# Substitutions in an antibody Fv against a DUF5753 protein

The target was a DUF5753 domain-containing protein from Actinomycetes, possibly a single domain of it. The site lay across several strands and their neighbouring loops, mixing nonpolar patches with charged side chains.

Target sequence: MGPAGEFHLLVAALRADRADVESYSRVLSETLGDALPPGMVEIDRRRSFADRVAGRTGQPIEVRVSTPHQLLVLTAARSGGVTAEIRQVVRGVVISRREAGVEEWVTVLAEELQALASRDAKAREALSRLLGG

Starting Fv: VH: QVQLVQSGAEVKKPGASVKVSCKASGYNITKSAINWMRQAPGQGLEWMGWIWLLFDETTYADKFQGRVTFTLDTSISTAYMELSRLRSDDTAVYYCARNDNENYSSPNGISIWGQGTLVTVSS VL: DVVMTQSPLSLPVTLGQPASISCRSSQSTKTEYGIDTLHWYLQKPGQSPQLLIYLASNRFSGVPDRFSGSGSGTDFTLKISRVEAEDVGVYYCMQLGEDFDTFGQGTKLEIK

Binder residues carry a VH or VL label, and all others belong to the target; numbering is sequential along each chain. All structures and binding outcomes were computational estimates, and none was measured.

In the starting model, both chains surrounded target Arg91, VL covered Val90, Val93 and Ile95, and VH reached Glu42 and Pro68. Each variant was compared with its parent, the best design up to that point.

## Arg91 and the flanking patches

The variant combining VH Trp50Tyr and VL Thr31Val was predicted to bind worse. In the parent, VH Trp50 lay against Arg91 and VL Thr31 against Ile95. A smaller ring may have covered the arginine less well, but the variant could not be placed reliably, and neither substitution was tested alone.

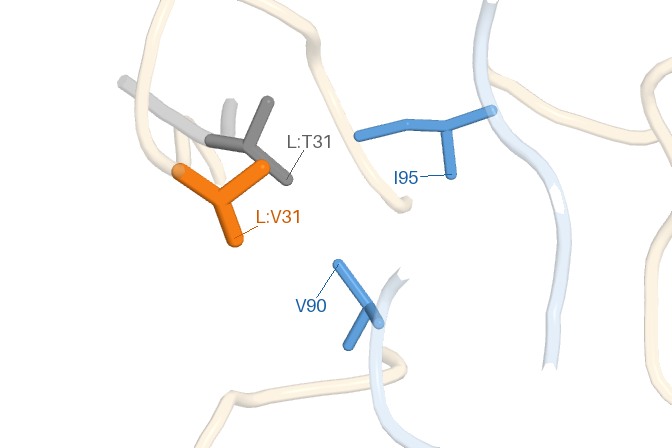
VL Thr31Val is shown with the old side chain in gray, the new one in orange, and target Val90 and Ile95 in blue. Throughout, dashed lines are the polar contacts of just the one model drawn; the text counts only contacts that most of the models share.

VH Leu54His with VL Asp101Glu gave a large predicted loss. VH Leu54 had rested on Pro37, Gly39 and Met40, while VL Asp101 formed a salt bridge with Arg91. No dependable complex emerged. Histidine's polarity or glutamate's extra length could each have disturbed the fit.

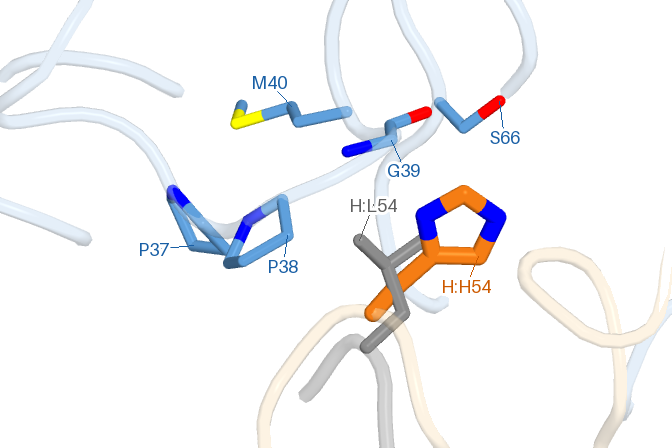
VH Leu54His is shown beside the target's Pro37–Met40 loop and Ser66.

VL Phe100Asp left predicted affinity about the same and was not kept. Both side chains only grazed Arg91, so placing another negative charge near the arginine did not create a salt bridge.

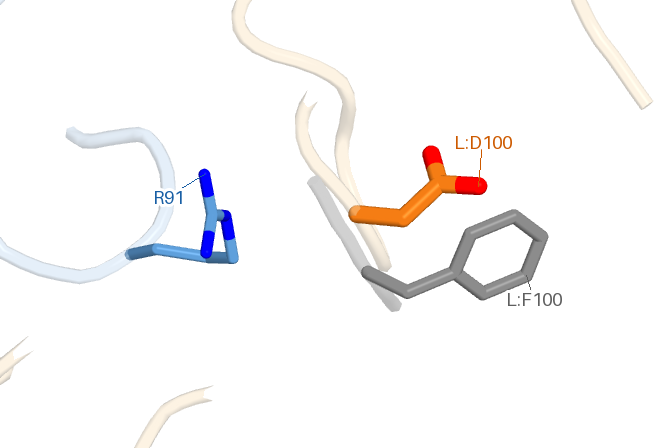
VL Phe100Asp is shown with target Arg91.

## CDR-H2 and neighbouring contacts

With VH Phe55Met and VL Leu96Asn, predicted affinity fell sharply. The VH ring had covered Ser66, Thr67 and Pro68, and the VL leucine had met Val90 and Val93. The variant's placement was uncertain. Losing a flat aromatic face and offering a polar amide to two valines were both plausible costs.

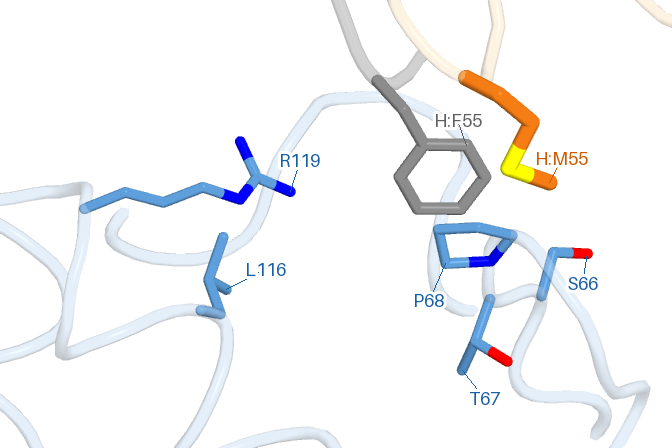
VH Phe55Met is shown near target Ser66, Thr67 and Pro68.

The VH Lys31Gln and VH Leu54Tyr variant was expected to be a much weaker binder. VH Lys31 had made a salt bridge to Glu42 and a hydrogen bond to Ser66. Neutral glutamine could not preserve the charge pair, and tyrosine may have crowded the loop around Gly39, although no trustworthy model was available to check this.

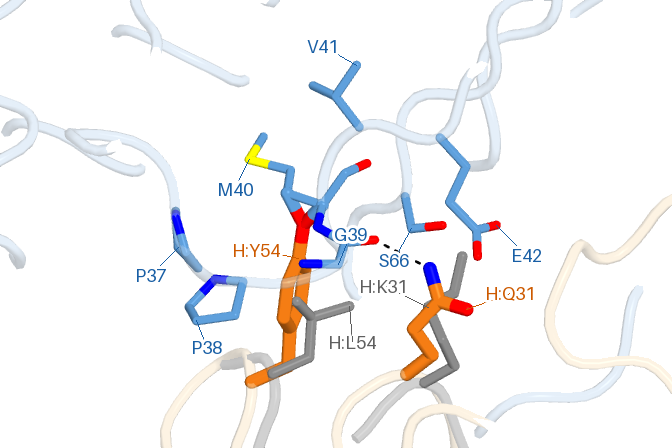
VH Leu54Tyr and VH Lys31Gln are shown with target Pro37–Glu42 and Ser66.

VH Leu54Val was roughly level with the parent by the score and was set aside. The shorter side chain retained Met40 but lost Pro37 and Gly39. Meanwhile, Arg91 gained packing from VH Ala33 and a hydrogen bond from the VL Glu98 backbone, and lost its bond to VH Asn35. A smaller aliphatic residue thus seemed tolerable here.

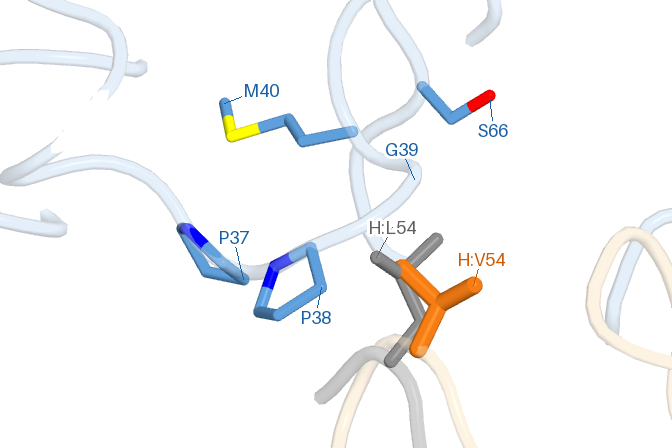
VH Leu54Val is shown next to target Pro37–Met40 and Ser66.

## The Val94–Arg97 strand and adjoining surfaces

VH Pro107Leu was predicted to bind better and became the parent. The proline, in CDR-H3, had made no consistent target contact, whereas leucine lay across Val94, Ile95 and Ser96. Covering this partly nonpolar strand probably helped, and removing proline may also have freed the loop. Elsewhere, VH Ala33 gained packing and a backbone-to-backbone hydrogen bond with Arg91, and VL Ile35 reached Ser96. VH Lys31 lost its packing against Glu42, and VH Asn35 its bond to Arg91.

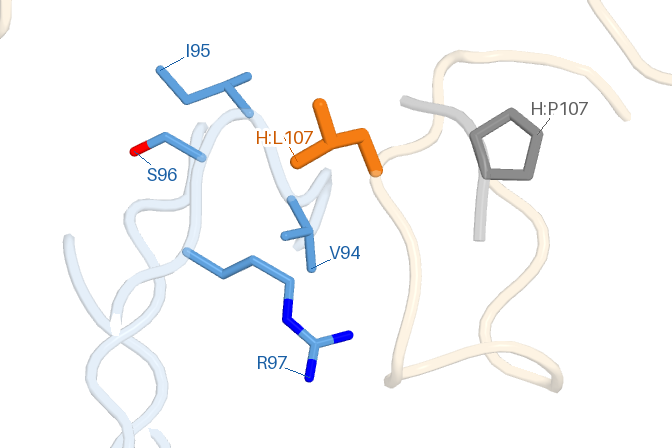
VH Pro107Leu is shown along target Val94–Arg97, with the old binder laid onto the new pose.

VH Ser105Met produced a predicted loss. The serine's backbone had hydrogen-bonded to Arg97, while methionine simply leaned against that residue. The added nonpolar contact apparently did not repay the lost bond.

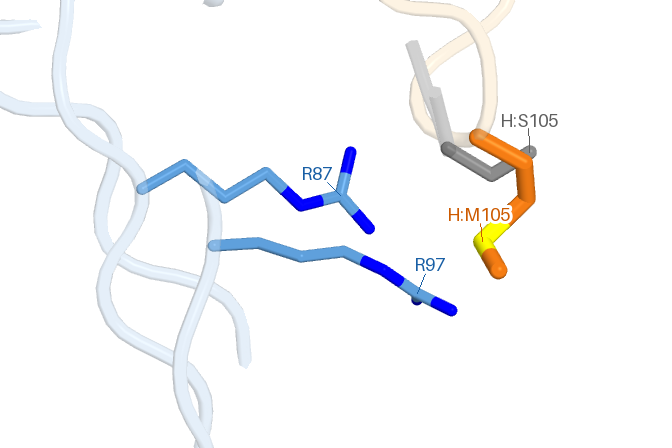
VH Ser105Met is shown with target Arg87 and Arg97.

VH Leu54His paired with VL Leu55Lys was far inferior by the score. In this parent, VH Leu54 only brushed the Pro37–Met40 loop and Ser66, while VL Leu55 sat against Ile95. The variant had no convincing binding arrangement. A charge beside Ile95 was a plausible cause, but the histidine could not be excluded.

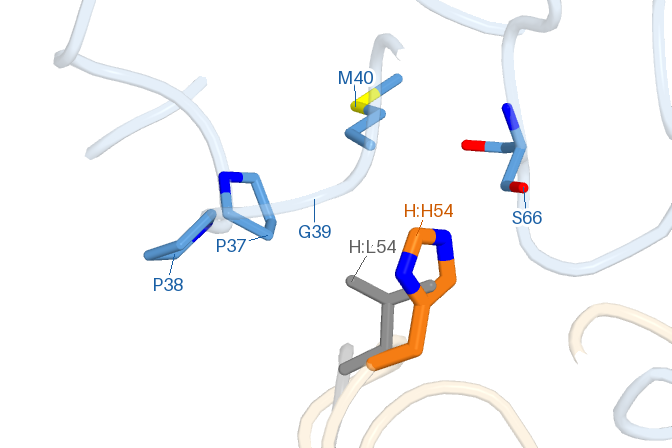
VH Leu54His is shown near target Pro37–Met40 and Ser66, with the variant laid onto the parent's pose.

VL Leu55Asp alone was predicted to bind much worse. It replaced a hydrophobic partner of Ile95 with a short, charged side chain, and the complex could no longer be modelled reliably. The likely reason was the cost of stripping water from a carboxylate against a nonpolar surface.

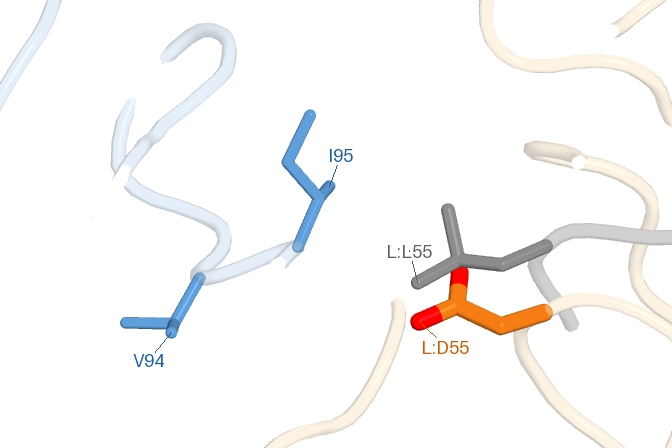
VL Leu55Asp is shown beside target Val94 and Ile95.

Predicted affinity fell with VH Ala33Asp and VL Gly97Ala. VL Ala97 preserved the backbone hydrogen bond to Arg91, but VH Asp33 lost alanine's packing and backbone bond there, scarcely reaching Arg91 and Gly92. VH Asn35 regained its bond to Arg91 as VL Glu98 lost its own. The backbone bond between VH Asn108 and Val94 also disappeared, as did the packing of VL Thr37 against Ile95. Extra bulk at either substituted position may have shifted the interface.

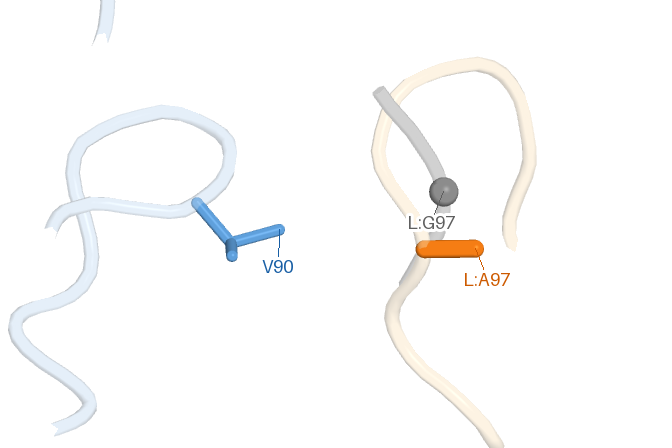
VL Gly97Ala is shown with target Val90.

Combining VH Ser105Ile with VL Leu55Asp brought a large predicted loss. The parent's residues had engaged Arg97 and Ile95 respectively, and the variant's contacts could not be established. Because VL Leu55Asp had been very costly alone, this result said little about the isoleucine.

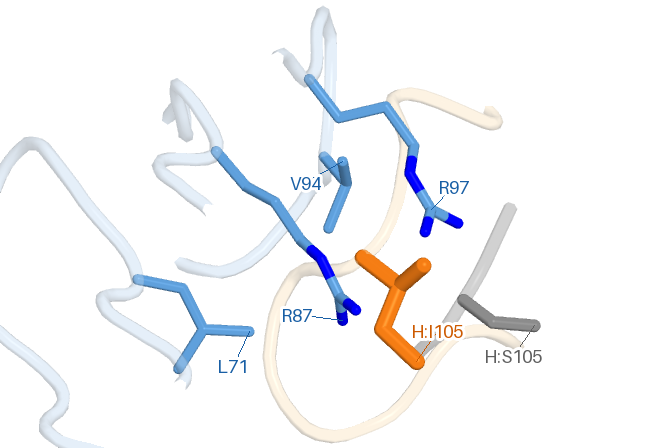
VH Ser105Ile is shown among target Leu71, Arg87, Val94 and Arg97, with the variant laid onto the parent's pose.

## CDR-H3 across the strands

The VH Leu107Trp variant was expected to be a weaker binder. Tryptophan kept Val94 and Ser96 but exchanged Ile95 for Arg97. VH Asn108 lost its backbone bond to Val94, although VH Lys31 regained packing against Glu42. Leucine seemed to fit between two extremes, reaching a strand that proline missed without unsettling the loop as tryptophan did.

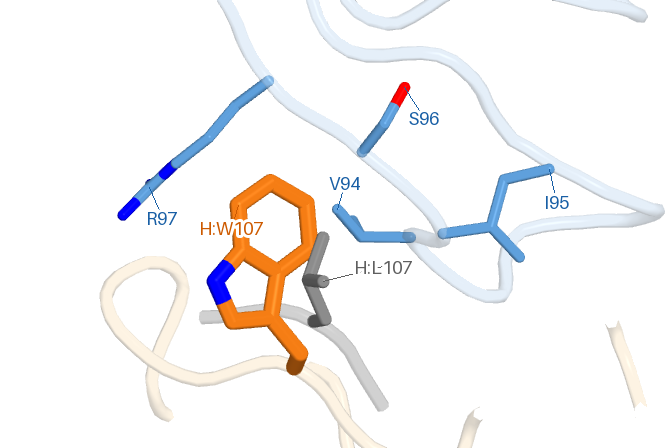
VH Leu107Trp is shown along target Val94–Arg97.

VH Tyr104Arg together with VH Asn108Asp gave a predicted gain, and both were carried forward. The tyrosine had rested against Arg64 and Leu71. Arginine gave up Arg64, kept Leu71 and the backbone bond to Arg87, and added a salt bridge to Glu42 and a hydrogen bond to Ser66. VH Lys31 also packed against Glu42 again. VH Asp108 retained the backbone-to-backbone bond with Val94 but lost asparagine's side-chain bond to it and the contact with Val93. The new charge pair was an attractive explanation, though no variant separated the two substitutions.

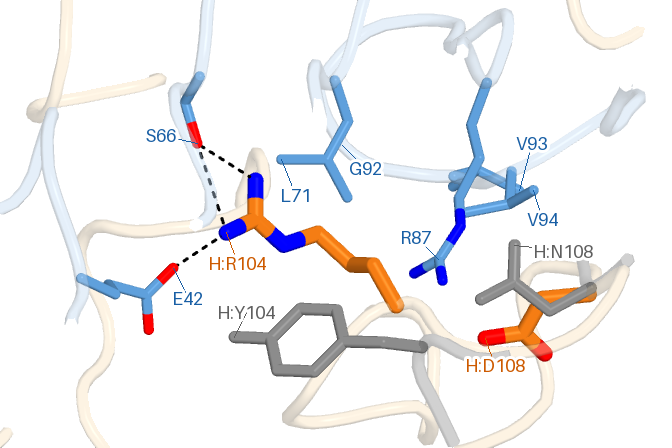
VH Tyr104Arg and VH Asn108Asp are shown with target Glu42, Ser66, Leu71, Arg87 and Gly92–Val94.

VH Ser106Trp with VL Gly97Trp was predicted to bind far worse. The serine had made only glancing contact with Val94 and Arg97, and the glycine's backbone had bonded to Arg91. No reliable placement was found, perhaps because one or both positions lacked room for an indole ring.

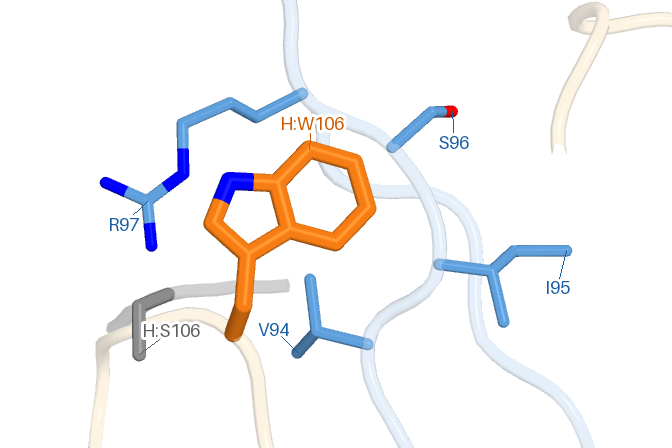
VH Ser106Trp is shown beside target Val94–Arg97.

## The assembled interface

The best design carried VH Tyr104Arg, VH Pro107Leu and VH Asn108Asp. It was predicted to bind far better than the starting Fv, and its interface was modelled with moderate confidence.

Final Fv: VH: QVQLVQSGAEVKKPGASVKVSCKASGYNITKSAINWMRQAPGQGLEWMGWIWLLFDETTYADKFQGRVTFTLDTSISTAYMELSRLRSDDTAVYYCARNDNENRSSLDGISIWGQGTLVTVSS VL: DVVMTQSPLSLPVTLGQPASISCRSSQSTKTEYGIDTLHWYLQKPGQSPQLLIYLASNRFSGVPDRFSGSGSGTDFTLKISRVEAEDVGVYYCMQLGEDFDTFGQGTKLEIK

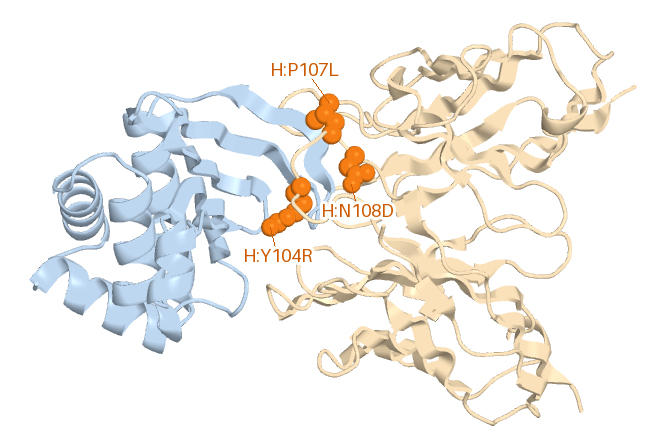
The final complex is shown with the target in pale blue, the binder in pale orange, and side chains that differ from the start as orange spheres.

The predictions favored moderately sized hydrophobic side chains around Ile95, with single substitutions supporting leucine at both VH 107 and VL 55. They also favored serine over methionine at VH 105, and a CDR-H3 that kept its backbone bonds to Arg87, Val94 and Arg97. Near Glu42, the preferred design offered positive charge from VH Lys31 and VH Arg104, the latter assessed only alongside VH Asp108.

Paired substitutions gave less direct support for keeping aromatic VH Trp50, acidic VL Asp101, and small VH Ala33 and VL Gly97 around Arg91. The same held for VH Phe55 over Pro68 and VL Leu96 against Val90 and Val93. VH 54 tolerated valine, and VL 100 tolerated aspartate. The predictions argued against charge at VL 55, an oversized residue at VH 107 and, more tentatively, added bulk at the small positions beside Arg91.